Substitutions in a minibinder against nucleoside 2-deoxyribosyltransferase

The surface that the binder covered on nucleoside 2-deoxyribosyltransferase from Bacillota consisted of one face of a helix, the turn after it, and an adjoining strand and loop. Small alanine side chains ran along the helix, flanked by charged and polar residues. The binder was a helical protein of 63 residues. All structures and binding outcomes described here were computed rather than measured.

Target sequence: MGNRIYLAGFEVFYPNALEIGANLKAECAEHGFVGLFPMDNVINKQPGRSKMEIASDIFHANIKLIENSDIIAANLNSFRGAEPDSGTVFEVGYACALGKKLYGYMSDDSLIWEKVAKHWGDVRLGDNGRYVDKKGMHIENLGMPINLMLGVPVKIVIGTFEDCLIQIAKDQAETAQ

Starting binder: MKPTDIYLKFVRKVLAKRPYSNDELSRLARIFKANLRAAHPAGDPDALAALAEVDRLVNQYRK

Co-folded model of the target and the binder:
């Protein structure tokens, strides 16, 4: 029985999401894993269904996939700003509460204040030695490339999804000894 | 193009990457079929056809 990985990320928002998901699942298989992609469930989109009803069906389907996984592999690359996709962050948080093994991948290992500067500009060093944004709000600077609520519980892989799979496989082999 | 046809495209790509042992091929077949079962309701005719196609493709590579 293979290990099941929930594939969290903004890939679902691409116009070719089905092709991307199929490729991610094939990569999982190559490395000995069963990939669970958020679009795997059929959602009822009949005429007359409200947007909230459709959203609820998607939410509960994705929650069920996470519950049925052993591992989360989350795309934590910046999405529409300096932060990862908020839906992905929620899914990681839920998986954390369930005690799942948590992995995240990103290509940009720069610190949070560097990402804020890159995406929004106007970062300065404030009077108390902390970086601040243009509104004067403190920017986290704990030596992590991601917010501490992710950086503490999630094993961050700097690289691609395949680099993340390689790390997962390595960790599985070490615990199986 | 059906979702199962898209998935089978990537199955063929994985199988073509390198020579696999028979043990590796059996493992790949189990995982490919587990992915299909996870993505489709039980009894889905497209999924049933794809499950059979996985076995056919994998068996072409066995020594």
């Amino acid at each position: 029985m293979g290990n099941r990985i929930y594939l969290a990320g903004f890939e679902v928002f691409y116009p070719n999401a089905l092709e991307i998901g199929a490729n991610l699942k094939a990569e999982c298989a190559e490395h000995g894993f069963v990939g669970l992609f958020p679009m795997d469930n059929v959602i009822n989109k009949q005429p007359g269904r409200s947007k909230m009803e459709i959203a609820s069906d998607i939410f509960h389907a994705n929650i069920k996939l996470i519950e049925n996984s052993d591992i989360i592999a989350a795309n934590l690359n910046s999405f529409r700003g300096a932060e990862p996709d908020s839906g992905t962050v929620f899914e990681v948080g839920y998986a954390c509460a369930l005690g799942k093994k948590l992995y995240g991948y990103m290509s940009d290992d720069s610190l949070i204040w560097e990402k804020v500067a890159k995406h929004w500009g106007d970062v300065r060093l404030g009077d108390n030695g902390r970086y601040v944004d243009k509104k004067g709000m403190h920017i986290e600077n704990l030596g992590m490339p991601i917010n501490l609520m992710l950086g503490v519980p999630v094993k961050i892989v700097i690289g691609t999804f395949e680099d993340c799979l390689i790390q997962i496989a390595k960790d599985q082999a070490e615990t199986a000894q | 193009m059906k979702p199962t046809d898209i998935y089978l495209k990537f199955v063929r790509k994985v199988l073509a990457k390198r020579p696999y042992s028979n043990d590796e091929l059996s493992r790949l077949a189990r995982i490919f079929k587990a992915n299909l079962r996870a993505a489709h309701p039980a009894g889905d005719p497209d999924a049933l056809a794809a499950l059979a196609e996985v076995d056919r493709l994998v068996n072409q590579y066995r020594k």

The binder's first helix lay along the target helix. Its Ile6 rested on target Leu18 and Glu19, Tyr7 on Ala22 and Lys25, Phe10 on Glu19, Ala22 and Asn23, and Val14 on Ala26 and Glu30. Binder Lys9 and Lys17 formed salt bridges with target Glu19 and Glu30, respectively. From the second helix, Ile31, Phe32 and Ala34 together covered target Ala29, Gly32 and Val34, Asn35 hydrogen-bonded to the backbone of target Lys25 and Gly35, and Ala39 met target Asp40. Each mutant was made from the best design so far, called the working design, and compared with it.

With Y7R and A39E in place, the target was predicted to be engaged far worse than by the starting design. The mutant could not be placed reliably on the target. In the earlier arrangement, Arg7 would have faced target Lys25 and Glu39 target Asp40, so repulsion between like charges was a plausible cause at either site.

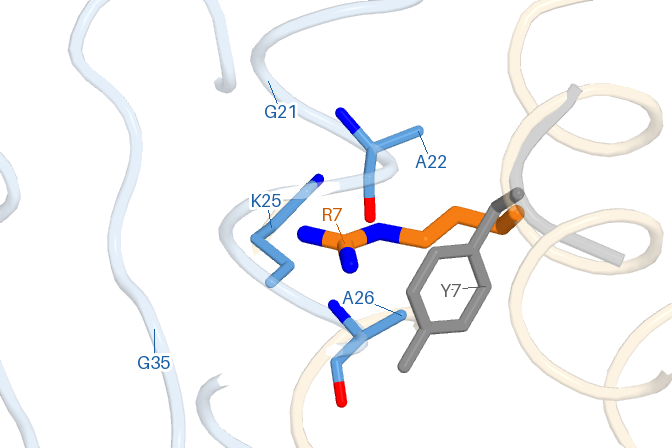
Y7R overlaid on the earlier pose near target Ala22 and Lys25, with the old side chain gray, the new one orange and target residues blue. The close-ups each come from a single predicted structure, whose polar contacts are dashed; a bond that most other predictions lack is treated as absent in the text.

Predicted affinity following I6V and L28A turned out far lower, and no dependable complex emerged. Binder Ile6 had covered target Leu18 and Glu19, while Leu28 had only grazed target Ala29 and Glu30. Shortening both may have removed nonpolar surface from the interface or loosened the binder's own helices.

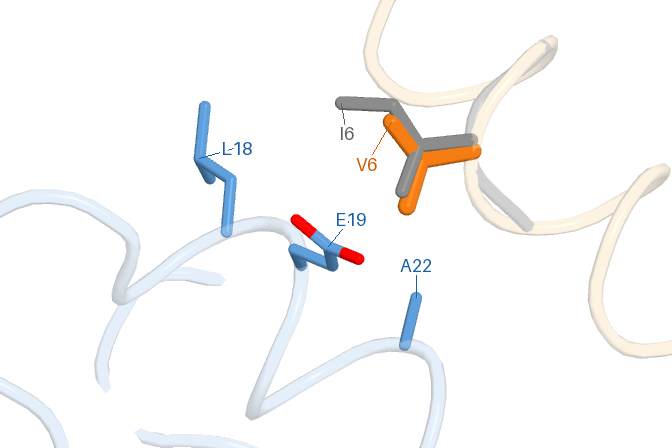
I6V overlaid on the earlier pose beside target Leu18, Glu19 and Ala22.

A38E appeared beneficial to predicted binding. Ala38, on the binder's second helix, had scarcely reached target Arg4, Leu36 and Asp40. The longer glutamate lay against Leu36 and formed a salt bridge with Arg4, which probably outweighed the loss of the hydrogen bond from binder Asn35 to target Gly35. A38E entered the working design.

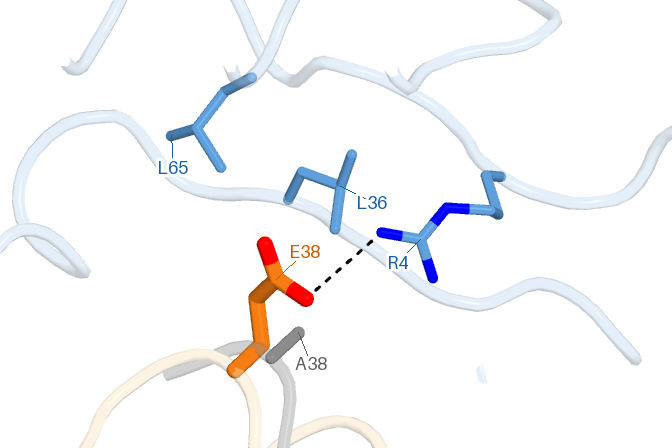
A38E with target Arg4, Leu36 and Leu65.

Once N35D, A39Y and P41F were made, the modelled interaction was severely undermined. Binder Asn35 had rested on target Lys25, Ala39 on Asp40, and the loop residue Pro41 on Val42. The two aromatic rings may have crowded the target loop, and aspartate lacks asparagine's hydrogen-bond donor, but there was no trustworthy structure in which to check either idea.

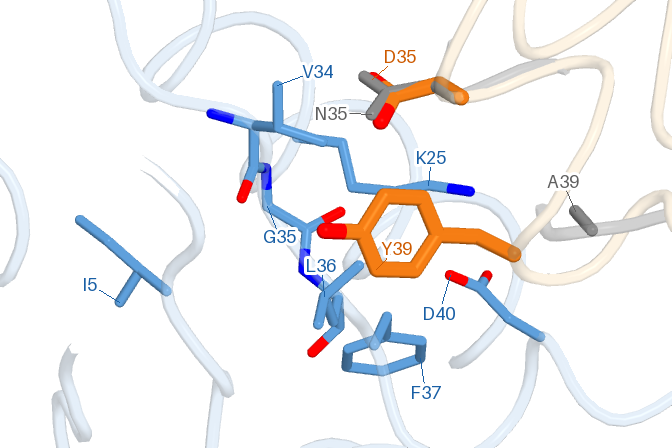
N35D and A39Y overlaid on the earlier pose near target Lys25, Gly35 and Asp40.

Following F10Y and K13R, computed affinity increased relative to the working design. On the first helix, Tyr10 kept the contacts of phenylalanine with target Glu19, Ala22 and Asn23, adding a hydroxyl that may suit those partly polar surroundings. Arg13 brushed target Asn23, whereas lysine had made no lasting contact, and binder Ile6 regained its starting contact with target Leu18. Neither substitution could be credited alone, and both were carried forward.

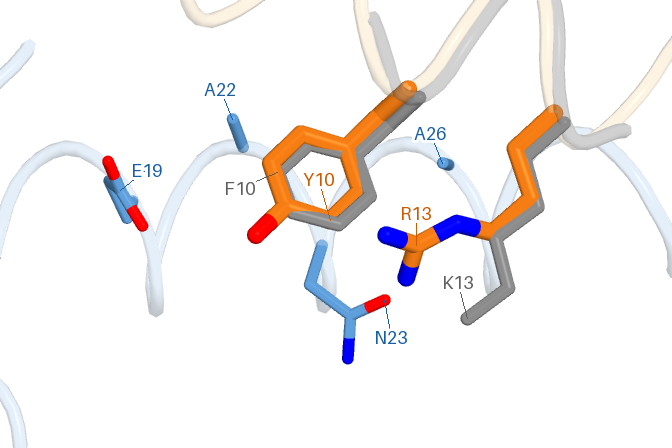
F10Y and K13R with target Glu19, Ala22, Asn23 and Ala26.

With I31H, N35I and A39E in place, the binder was predicted to underperform the working design by a wide margin, and its position became uncertain. Binder Ile31 had spanned target Ala29, Gly32, Phe33 and Val34, a largely nonpolar patch that histidine probably suited less well. Ile35 also gave up the amide beside target Lys25, and Glu39 again put an acid near target Asp40.

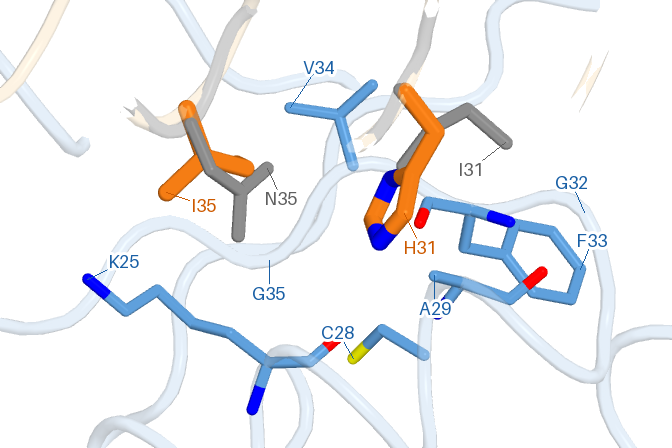
I31H and N35I overlaid on the earlier pose near target Lys25, Ala29, Phe33 and Val34.

With A39S and V58A, the target was engaged worse in the prediction than by the working design. Ser39 lay against target Asp40 as alanine had, and position 58, on the binder's third helix, made no stable target contact before or after. Binder Ile31 lost touch with target Phe33, so the smaller Ala58 may have shifted the helices, although its effect was not isolated.

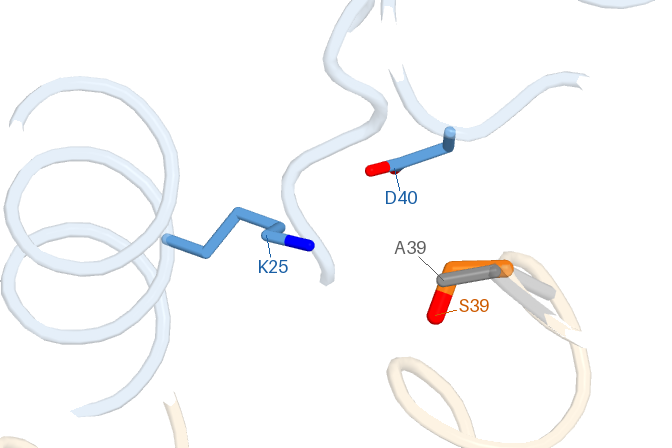
A39S with target Lys25 and Asp40.

Expected affinity following I6K, K17L and H40Q turned out much lower, with no reliable binding arrangement. Leucine could not keep the salt bridge from binder Lys17 to target Glu30, and Lys6 would have brought a charge beside nonpolar target Leu18. His40, in a binder loop, had made only glancing contact with target Val42.

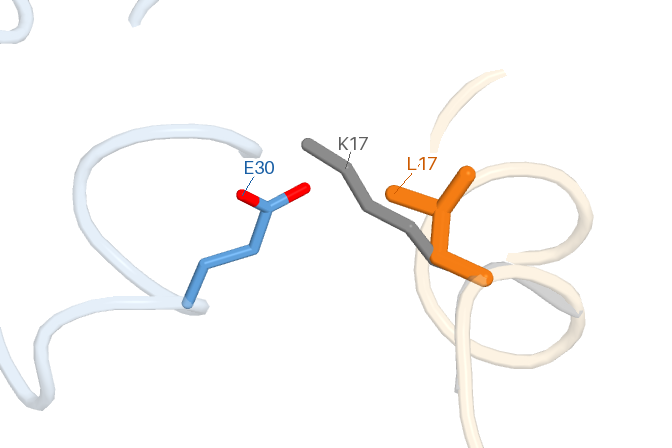
K17L overlaid on the earlier pose beside target Glu30.

I6W with Y10K appeared strongly detrimental to predicted binding and left the complex poorly defined. Binder Ile6 and Tyr10 had together covered target Leu18, Glu19, Ala22 and Asn23. Tryptophan may have been too bulky at position 6, while a flexible lysine probably could not replace the ring lying across the target helix.

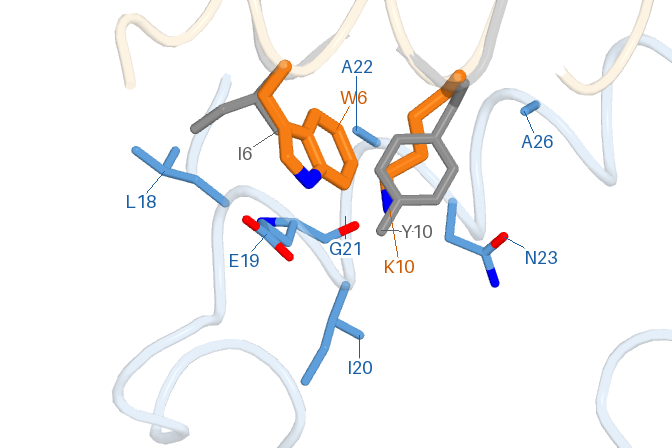
I6W and Y10K overlaid on the earlier pose near target Leu18, Glu19, Ala22 and Asn23.

Once P3L and A39S were made, the computed interaction was weakened. Pro3, near the start of the binder's first helix, had only skimmed target Leu18, whereas leucine settled against it. Ser39 kept the contact with target Asp40. These contacts did not explain the loss.

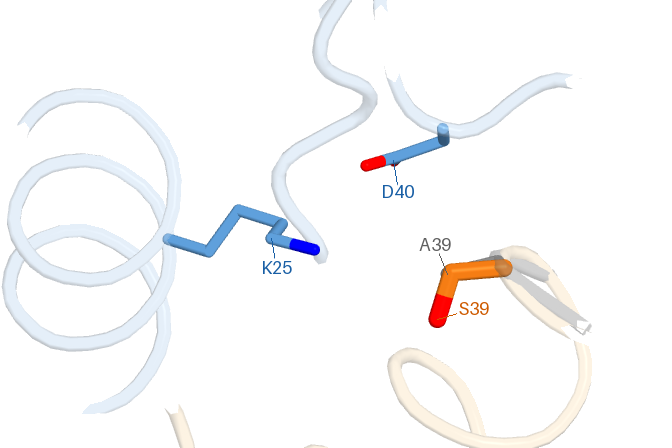
A39S beside target Lys25 and Asp40.

Following P3L alone, predicted affinity decreased relative to the working design. Leu3 again made fuller contact with target Leu18, so this substitution carried a cost despite the added packing. Proline often fits well at the beginning of a helix, and its backbone constraint may have mattered more than the new contact.

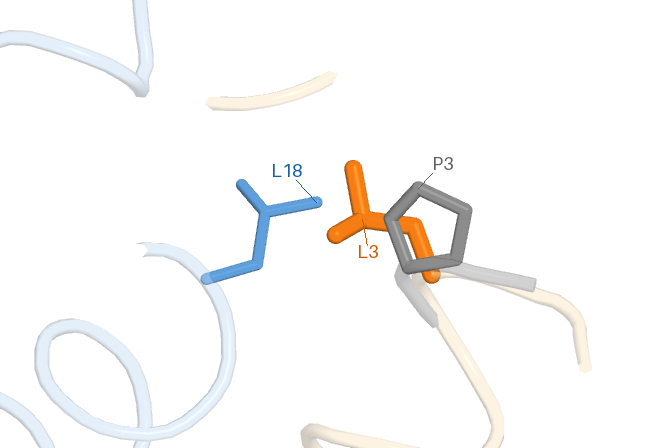
P3L with target Leu18.

With R13S, F32Y and N35D in place, the binder was predicted to fall far short of the working design and had no well-defined placement. Ser13 was probably too short for arginine's light contact with target Asn23, and Tyr32 added a hydroxyl to the ring that had covered target Ala29. Asp35 might have been expected to attract target Lys25, but any such attraction did not rescue the mutant.

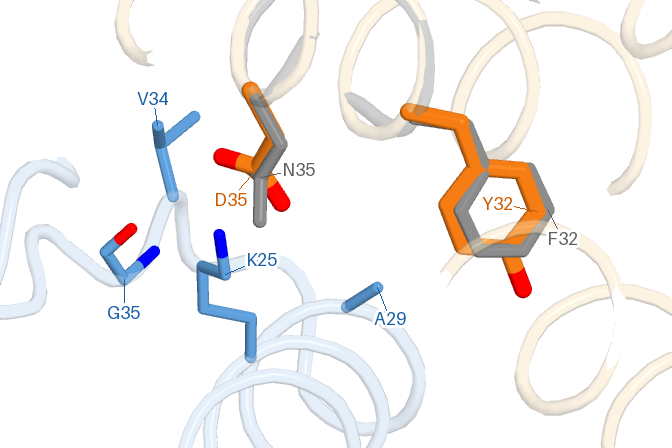
N35D and F32Y overlaid on the earlier pose near target Lys25, Ala29, Val34 and Gly35.

With K17G in place, the target was predicted to be engaged far worse than by the working design. Lys17, on the binder's first helix, had lain against target Glu30 and formed a salt bridge with it, and glycine kept neither interaction. Losing the charge pair was a likely cause, although glycine may also have destabilized the helix.

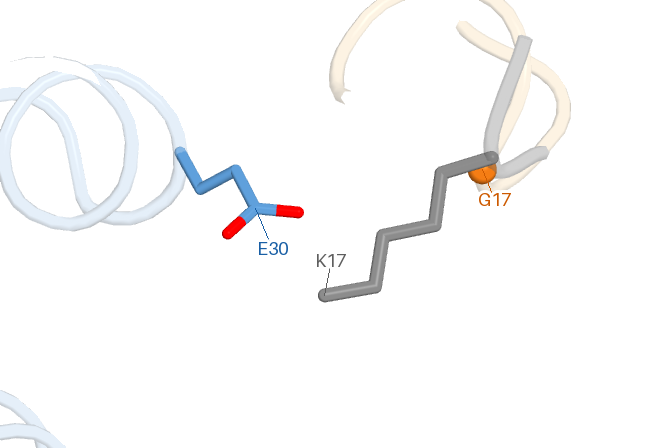
K17G beside target Glu30.

Computed affinity following Y7F, V14T and A39S turned out higher. On the binder's first helix, Phe7 only brushed target Ala22, where tyrosine had rested on Ala22 and Lys25. Thr14 kept valine's contact with target Glu30 but not Ala26, and Ser39 stayed against target Asp40. The thinner contacts did not explain the gain. Small hydroxyl side chains may suit the acidic neighbours, but A39S had also appeared in two poorer mutants and was never tested alone. All three substitutions were carried forward.

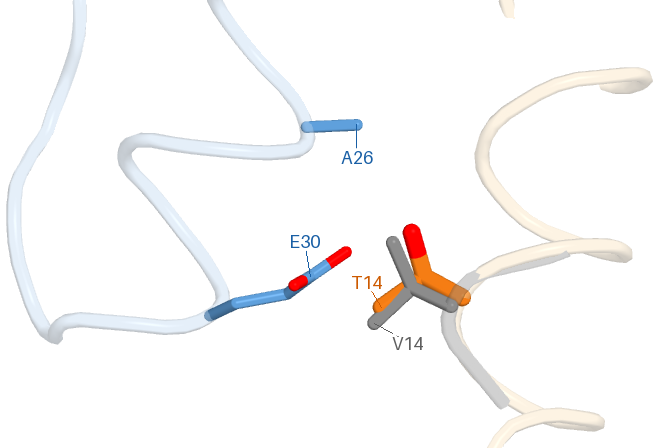
V14T with target Ala26 and Glu30.

P3L with P19D appeared highly detrimental to modelled binding. Leu3 once more lay against target Leu18, which proline had hardly reached, while position 19, in a binder loop, made no persistent target contact as either proline or aspartate. The contacts left the loss unexplained, though removing two prolines may have made the binder's backbone more flexible.

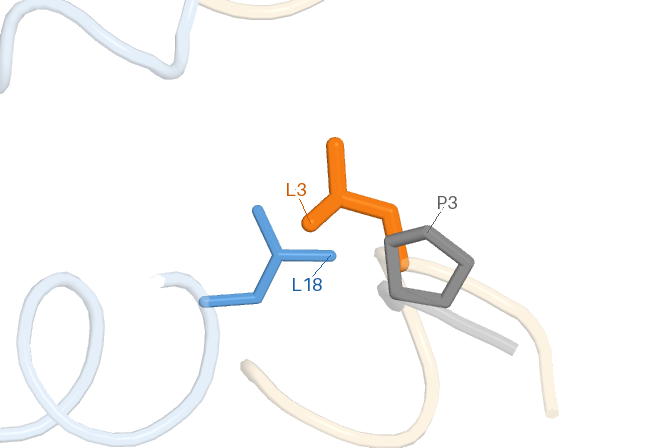
P3L beside target Leu18.

Once Y20N, E38D and S39Y were made, the predicted interaction was greatly weakened, and the binder's placement was unreliable. Tyr20, in a binder loop, had only grazed target Glu30. Asp38 retained the charge of glutamate but may have been too short to pair with target Arg4 and cover Leu36, while Tyr39 would have put a large ring where serine had fitted against target Asp40.

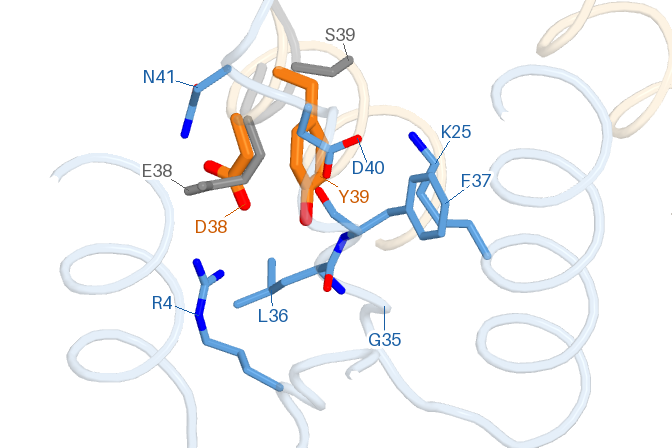
S39Y and E38D overlaid on the earlier pose near target Arg4, Leu36 and Asp40.

The best design overall carried Y7F, F10Y, K13R, V14T, A38E and A39S. It was predicted to bind far better than the starting design, and its interface was modelled with confidence.

Final binder: MKPTDIFLKYVRRTLAKRPYSNDELSRLARIFKANLRESHPAGDPDALAALAEVDRLVNQYRK

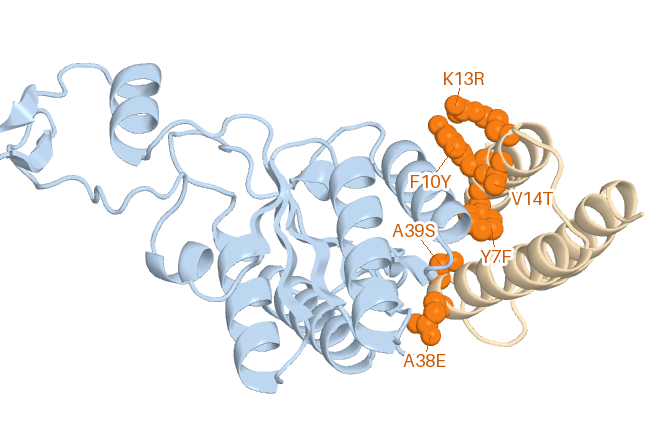
The final complex, with the target pale blue, the binder pale orange and the side chains that differ from the start as orange spheres.

The predictions favored a binder that covered the target's small nonpolar residues and paired with the charges around them. On the first helix, this meant isoleucine at position 6 against target Leu18 and Glu19, and an aromatic ring at position 10 across target Glu19, Ala22 and Asn23. On the second, nonpolar Leu28, Ile31, Phe32 and Ala34 covered the patch from target Ala29 to Val34, and Asn35 offered an amide to the backbone of target Gly35. Long charged side chains completed the interface, with binder Lys9 opposite target Glu19, Lys17 opposite Glu30, and Glu38 opposite Arg4. The last two had the clearest support, since single substitutions isolated them. Binder position 39 accommodated a small alanine or serine beside target Asp40.

The predictions argued against replacing binder Lys17 with glycine, or Pro3 with leucine despite the extra contact. They also disfavored mutants with like charges facing target Lys25 or Asp40, a bulky residue at binder position 39, more polar side chains at positions 31 and 32, or any of the replacements tried for Ile6 and Asn35. Those warnings were less certain, because each came from several substitutions made together.